Scientist: The target is UPF0738 protein Aflv_2116 from Anoxybacillus flavithermus: MKCGKIKADIMDDGGTNMKIYVHTAEKKENGWYFLCEASLQGLQAKRHMLVDSDACAFAYILEAADAFVYVIMPKEVWGAIKEALRTNEPVFLVGNDATIELEGIHEEVAYLIENIAGNANYGEEMEQAVTAFFE

The starting nanobody, numbered sequentially like the target, is: QVQLQESGGGLVQPGGSLRLSCAASGFTFYDSDMSWVRQAPGEGREWVSSIIRYSEITFYAKSVKGRFTIARDNVKNTLYLLMDSLKSDDTAVYYCAKNPPGEIFKVASWGQGTQVTVSS

Colleague: The structures are computed, and every binding outcome is inferred from them rather than measured.

Scientist: What happens when the binder changes Tyr54 to Gly in CDR2 and Glu103 to Asp in CDR3?

Colleague: The pair is predicted to be tolerated, with no gain, so the starting design remains the incumbent. Gly54 only grazes target His48, where the tyrosine ring rests. The shorter Asp103 keeps the hydrogen bonds to target Ser53 and the contact with target Tyr122, suggesting that either acid can reach.

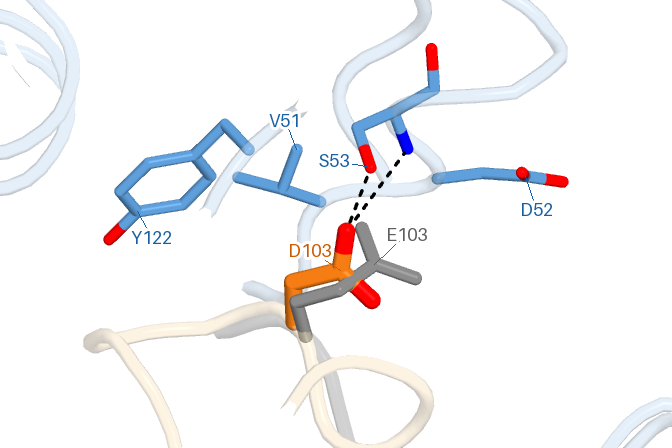
Glu103 to Asp, with the old side chain gray, the new one orange, and target residues including Ser53 and Tyr122 blue. Here and below, any dashes link polar atoms that lie close in one sampled model; a bond that most other predictions lack is treated as absent in the text.

Scientist: What about Ile57 to Gln in CDR2, with Glu103 to Val?

Colleague: This candidate ranks about level and is not kept. Gln57 trades contacts with target Lys46, His48 and Phe68 for a hydrogen bond to that lysine's backbone. Val103 leaves target Ser53 and Tyr122 for target Ile6. The binder shifts, and new contacts with target Met11 may offset the losses.

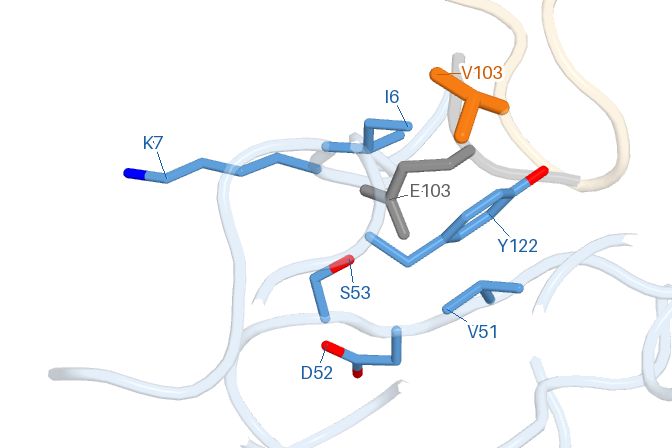
Glu103 to Val, with target Ile6, Ser53 and Tyr122.

Scientist: And Glu103 to Asp with Phe105 to Asn, both in CDR3?

Colleague: That is predicted to bind better and becomes the incumbent. Asp103 still bonds to target Ser53 and lies against target Val51 and Tyr122. Asn105 replaces the ring's contacts with target Ala8 and Ile10 with a hydrogen bond to the Ile10 backbone. A polar residue may suit this target loop, though neither change is tested alone.

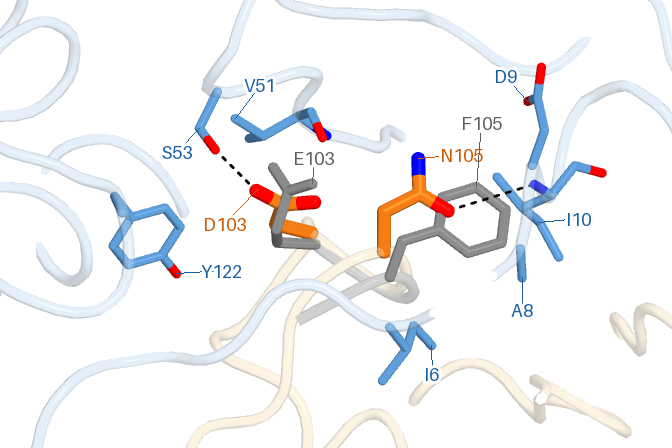
Phe105 to Asn and Glu103 to Asp, with target Ala8, Ile10, Val51, Ser53 and Tyr122.

Scientist: From there, how do Tyr54 to Glu, Ser55 to Gly and Ile104 to Leu fare?

Colleague: They rank higher, and all three carry forward. Binder positions 54 and 55 let go of target His48, while Leu104 in CDR3 meets target Ile10 and Leu50 just as isoleucine does. Binder Phe59 gains contacts with target Leu50 and Ile61, so the benefit may come from a closer fit against these hydrophobic strand residues.

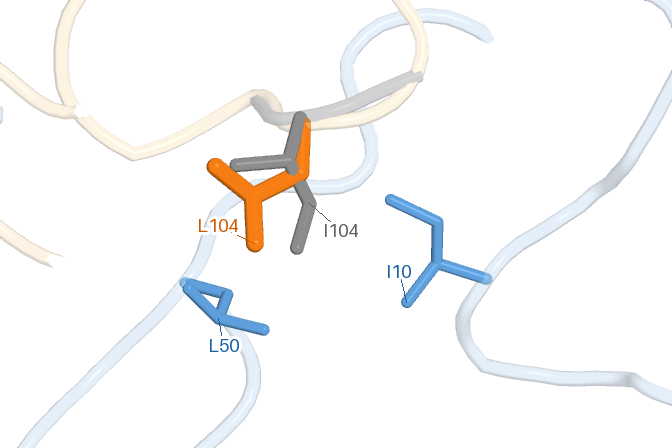
Ile104 to Leu, with target Ile10 and Leu50.

Scientist: Suppose Asp31 to His in CDR1 comes with Pro100 to Leu in CDR3.

Colleague: Predicted binding is slightly weaker, so the incumbent stays. His31 preserves the backbone hydrogen bond to target Tyr111, and Leu100 adds target Cys3 to proline's partners, Asn121 and Tyr122. Elsewhere, binder Ile57 and Phe59 lose some of their packing, which might account for the small drop.

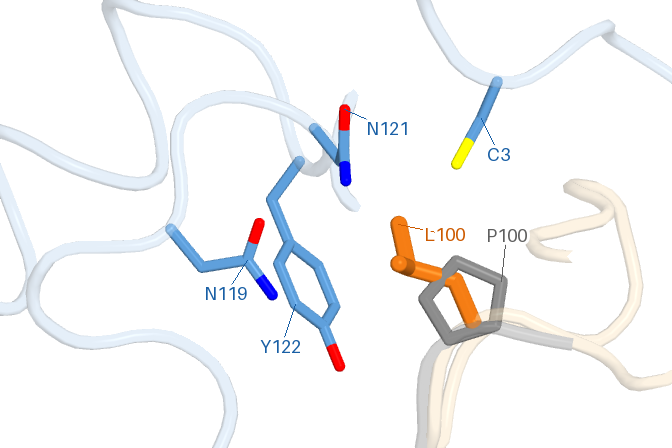
Pro100 to Leu, with target Cys3, Asn121 and Tyr122.

Scientist: What do Ile52 to His in CDR2 and Pro100 to Tyr do?

Colleague: The candidate ranks far lower. Both positions keep their neighbours and add hydrogen bonds, His52 to target His48 and Tyr100 to target Asn121, so these contacts don't explain the fall. In general, a polar group gives up bonds to water on entering an interface, and a new hydrogen bond need not be a net gain.

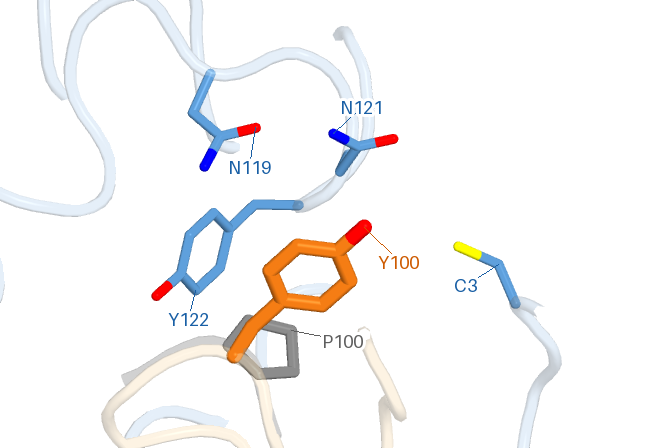
Pro100 to Tyr, with target Asn119, Asn121 and Tyr122.

Scientist: How about Asp103 to Glu with Asn105 to Lys?

Colleague: Predicted binding is essentially unchanged, and the incumbent holds. Lys105 exchanges hydrogen bonds to target Asp9 and Ile10 for a salt bridge with target Asp52. Glu103 keeps its bonds to target Ser53 but brings negative charge near that same Asp52. The gains and costs may cancel.

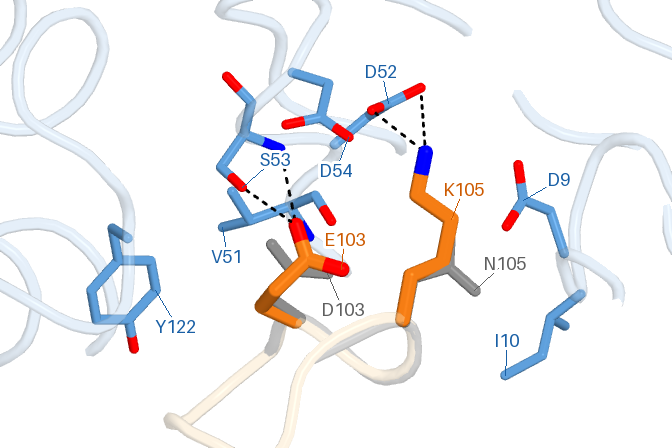
Asn105 to Lys and Asp103 to Glu, with target Asp9, Ile10, Asp52 and Ser53.

Scientist: And Ser50 to Val with Ile52 to Phe, both in CDR2?

Colleague: Together they are predicted to be very damaging. Val50 just brushes target Ile10, where serine has no lasting contact. Phe52 reaches beyond target His48 to Leu50 and Ile61, while binder Phe59 loses those two partners. The added bulk may crowd a patch that is already occupied.

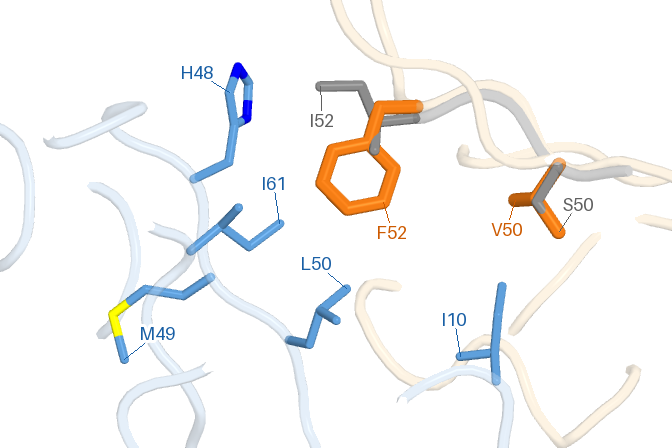
Ile52 to Phe and Ser50 to Val, with target Ile10, His48, Leu50 and Ile61.

Scientist: What follows from Phe59 to Gln in CDR2 and Pro101 to Lys in CDR3?

Colleague: Predicted binding is far weaker. Phe59 sits among target Ile10, Leu50, Ile61, Phe68 and Tyr70, whereas Gln59 only touches Phe68 and hydrogen bonds to Tyr70. Lys101 keeps proline's contacts with target Tyr111, Asn115 and Tyr122 but lacks its rigid ring. Lost hydrophobic burial, a looser loop or both could be responsible.

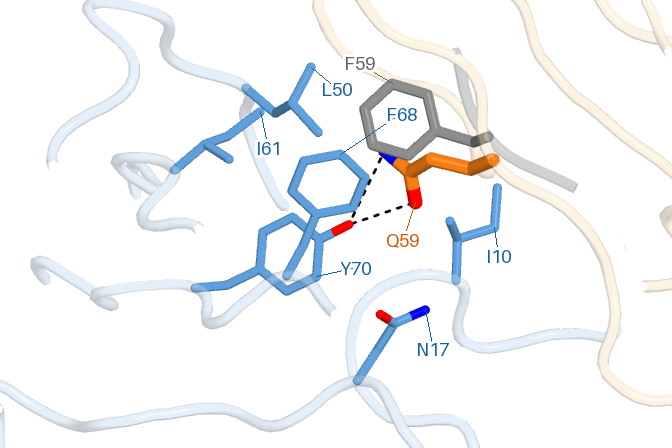
Phe59 to Gln, with target Ile10, Leu50, Ile61, Phe68 and Tyr70.

Scientist: What about Phe59 to Tyr with Leu104 to Trp?

Colleague: That candidate is predicted to bind far worse. Tyr59 hydrogen bonds to target His48 and leaves target Ile10, Leu50 and Tyr70. Trp104 keeps leucine's partners and also reaches that histidine. The binder moves on the target, suggesting that this patch cannot take the extra hydroxyl and large ring together.

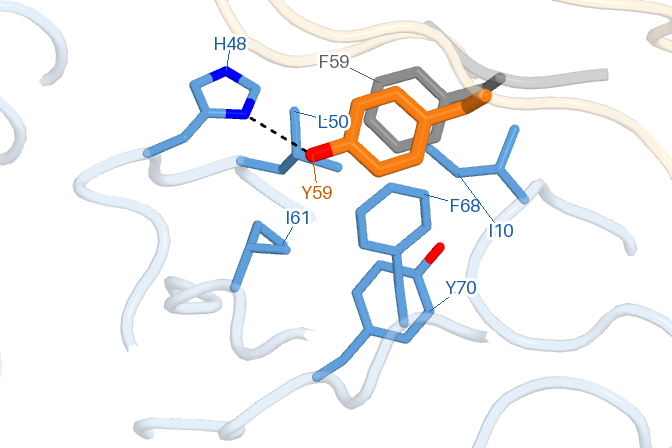
Phe59 to Tyr, with target Ile10, His48, Leu50, Phe68 and Tyr70.

Scientist: How do Phe29 to Val in CDR1 and Ile52 to Leu compare?

Colleague: They are predicted to be slightly advantageous, giving a new incumbent. Neither residue at binder position 29 contacts the target consistently. Leu52 keeps target His48 and takes over target Leu50 from binder Phe59, while binder Arg53 gains hydrogen bonds to target His48 and Met49. Leucine's different branching may seat CDR2 better, though Val29 could contribute indirectly.

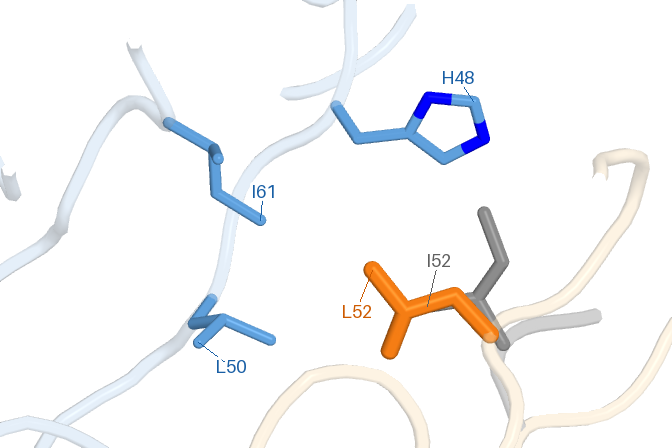
Ile52 to Leu, with target His48, Leu50 and Ile61.

Scientist: And Pro101 to Lys with Lys106 to His, both in CDR3?

Colleague: This ranks far lower. The binder cannot be placed reliably, so its new contacts are unknown. In the incumbent, Pro101 rests against target Tyr111 and Asn115, and Lys106 forms a salt bridge with target Asp54. A mostly neutral histidine would be expected to replace that charge poorly.

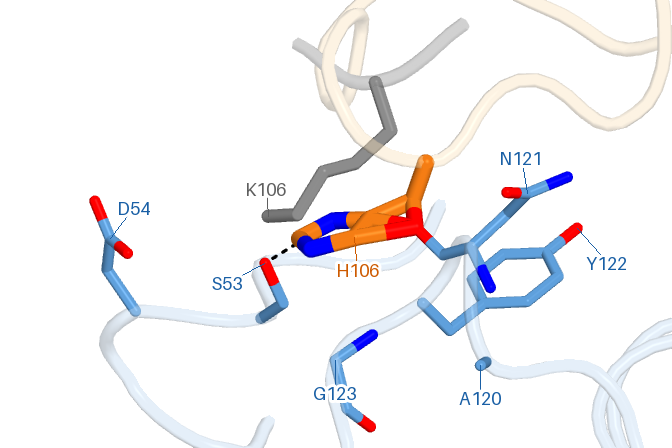
Lys106 to His, with target Ser53, Asp54, Asn121 and Tyr122.

Scientist: What happens with Arg53 to Tyr in CDR2, Pro101 to Gln and Asn105 to Phe?

Colleague: The combination is predicted to be severely damaging. Tyr53 lies against target His48 and Tyr111 but loses arginine's hydrogen bonds and its salt bridge with target Glu108. Gln101 retains proline's contacts, and Phe105 meets target Met11 and Asp52, where asparagine only skims Ile6 and Ala8. The binder also shifts, and its Leu52 and Phe59 lose some packing, so several causes are plausible.

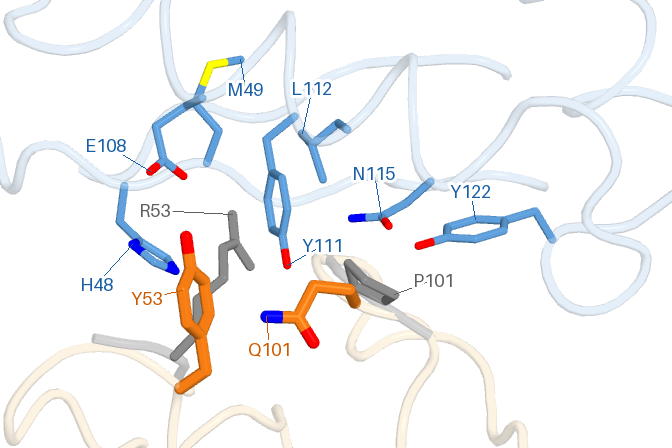
Pro101 to Gln and Arg53 to Tyr, with target His48, Glu108, Tyr111 and Asn115.

Scientist: Suppose the changes are Asp31 to Asn, Pro100 to Leu and Asn105 to Arg.

Colleague: They are predicted to be tolerated, but do not displace the incumbent. Binder positions 31 and 100 keep their contacts. Unlike the loosely engaged asparagine, Arg105 bonds to target Gly4 and forms salt bridges with target Asp52 and Asp54. However, binder Trp47, Phe59 and Leu104 all lose target Ile10, perhaps cancelling the electrostatic gain.

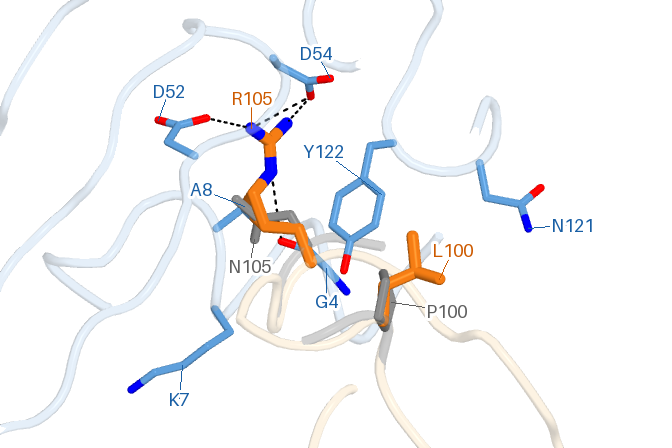
Asn105 to Arg and Pro100 to Leu, with target Gly4, Asp52, Asp54, Asn121 and Tyr122.

Scientist: How about Leu52 to His and Arg53 to Thr, with Val107 to Met in CDR3?

Colleague: Predicted binding is much weaker. No trustworthy arrangement emerges, so only the old contacts offer clues. The changes replace the aliphatic side chain beside target His48 and Leu50, remove the charge paired with target Glu108, and lengthen the residue touching target Ile6. Their effects cannot be separated.

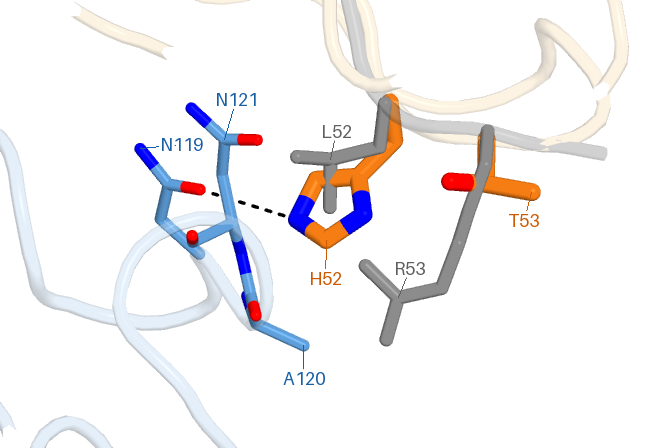
Leu52 to His and Arg53 to Thr, with the old binder overlaid on the new pose and target Asn119, Ala120 and Asn121 drawn.

Scientist: What do Pro100 to Leu and Asp103 to Glu do together?

Colleague: The candidate ranks about the same, and the incumbent stays. Leu100 covers target Asn121 and Tyr122 as proline does. Glu103 swaps target Tyr122 for Val51 and adds a bond to the target's Ser53 backbone, but approaches its negatively charged Asp52. That looks like an even trade.

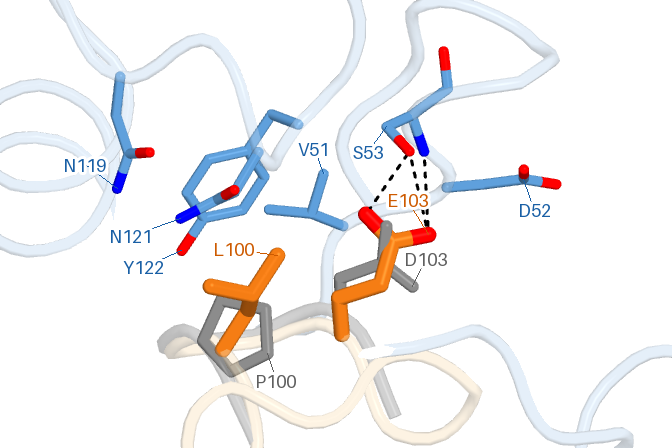
Asp103 to Glu and Pro100 to Leu, with target Val51, Asp52, Ser53, Asn121 and Tyr122.

Scientist: And Arg53 to Phe, Gly55 to Ser and Lys106 to Asn?

Colleague: That is predicted to bind worse. Phe53 stays beside target Glu108 and Tyr111, and Ser55 touches target His48 more fully than glycine does. Asn106 bonds to the backbone of target Asn121. But the salt bridges to target Glu108 and Asp54 are both gone, which is a plausible cause.

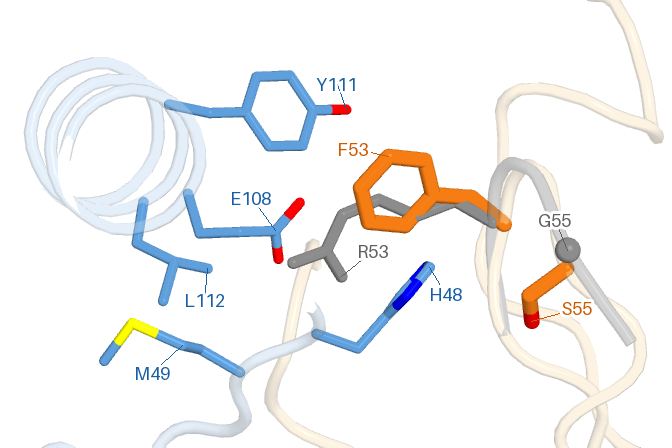
Arg53 to Phe and Gly55 to Ser, with target His48, Met49, Glu108 and Tyr111.

Scientist: Which design ranks highest overall?

Colleague: The incumbent carrying Phe29 to Val, Ile52 to Leu, Tyr54 to Glu, Ser55 to Gly, Glu103 to Asp, Ile104 to Leu and Phe105 to Asn. It is predicted to bind far better than the start, with a confidently modelled interface. Its sequence is: QVQLQESGGGLVQPGGSLRLSCAASGFTVYDSDMSWVRQAPGEGREWVSSILREGEITFYAKSVKGRFTIARDNVKNTLYLLMDSLKSDDTAVYYCAKNPPGDLNKVASWGQGTQVTVSS

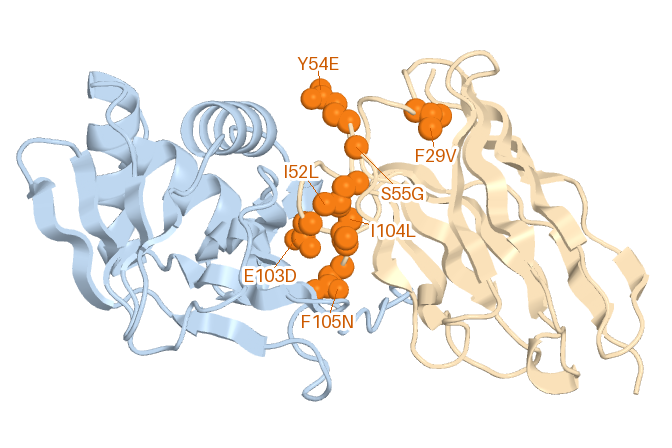
The whole final complex, with the target pale blue, the binder pale orange and side chains that differ from the start as orange spheres.

Scientist: So what does this target want from a binder?

Colleague: The predictions favor hydrophobic side chains of well-matched size around target Ile10, His48, Leu50, Phe68 and Tyr70. The binder supplies Leu52, Ile57, Phe59 and Leu104, while its framework Trp47 and CDR3 Val107 cover target Ile6. They also favor positive charges at binder positions 53 and 106, facing target Glu108 and Asp54. In CDR3, Pro101 sits against target Tyr111 and Asn115, Gly102 pairs its backbone with target Val51, and either acid at 103 can bond to target Ser53.

There is some latitude for leucine at binder position 100, and for asparagine, lysine or arginine at 105. The predictions disfavor candidates with histidine or phenylalanine at 52, glutamine or tyrosine at 59, or replacements for Arg53, Pro101 or Lys106. Because the changes always come in groups, these preferences are inferences, but they point toward preserving the hydrophobic fit and both salt bridges before adding bulk or new hydrogen bonds.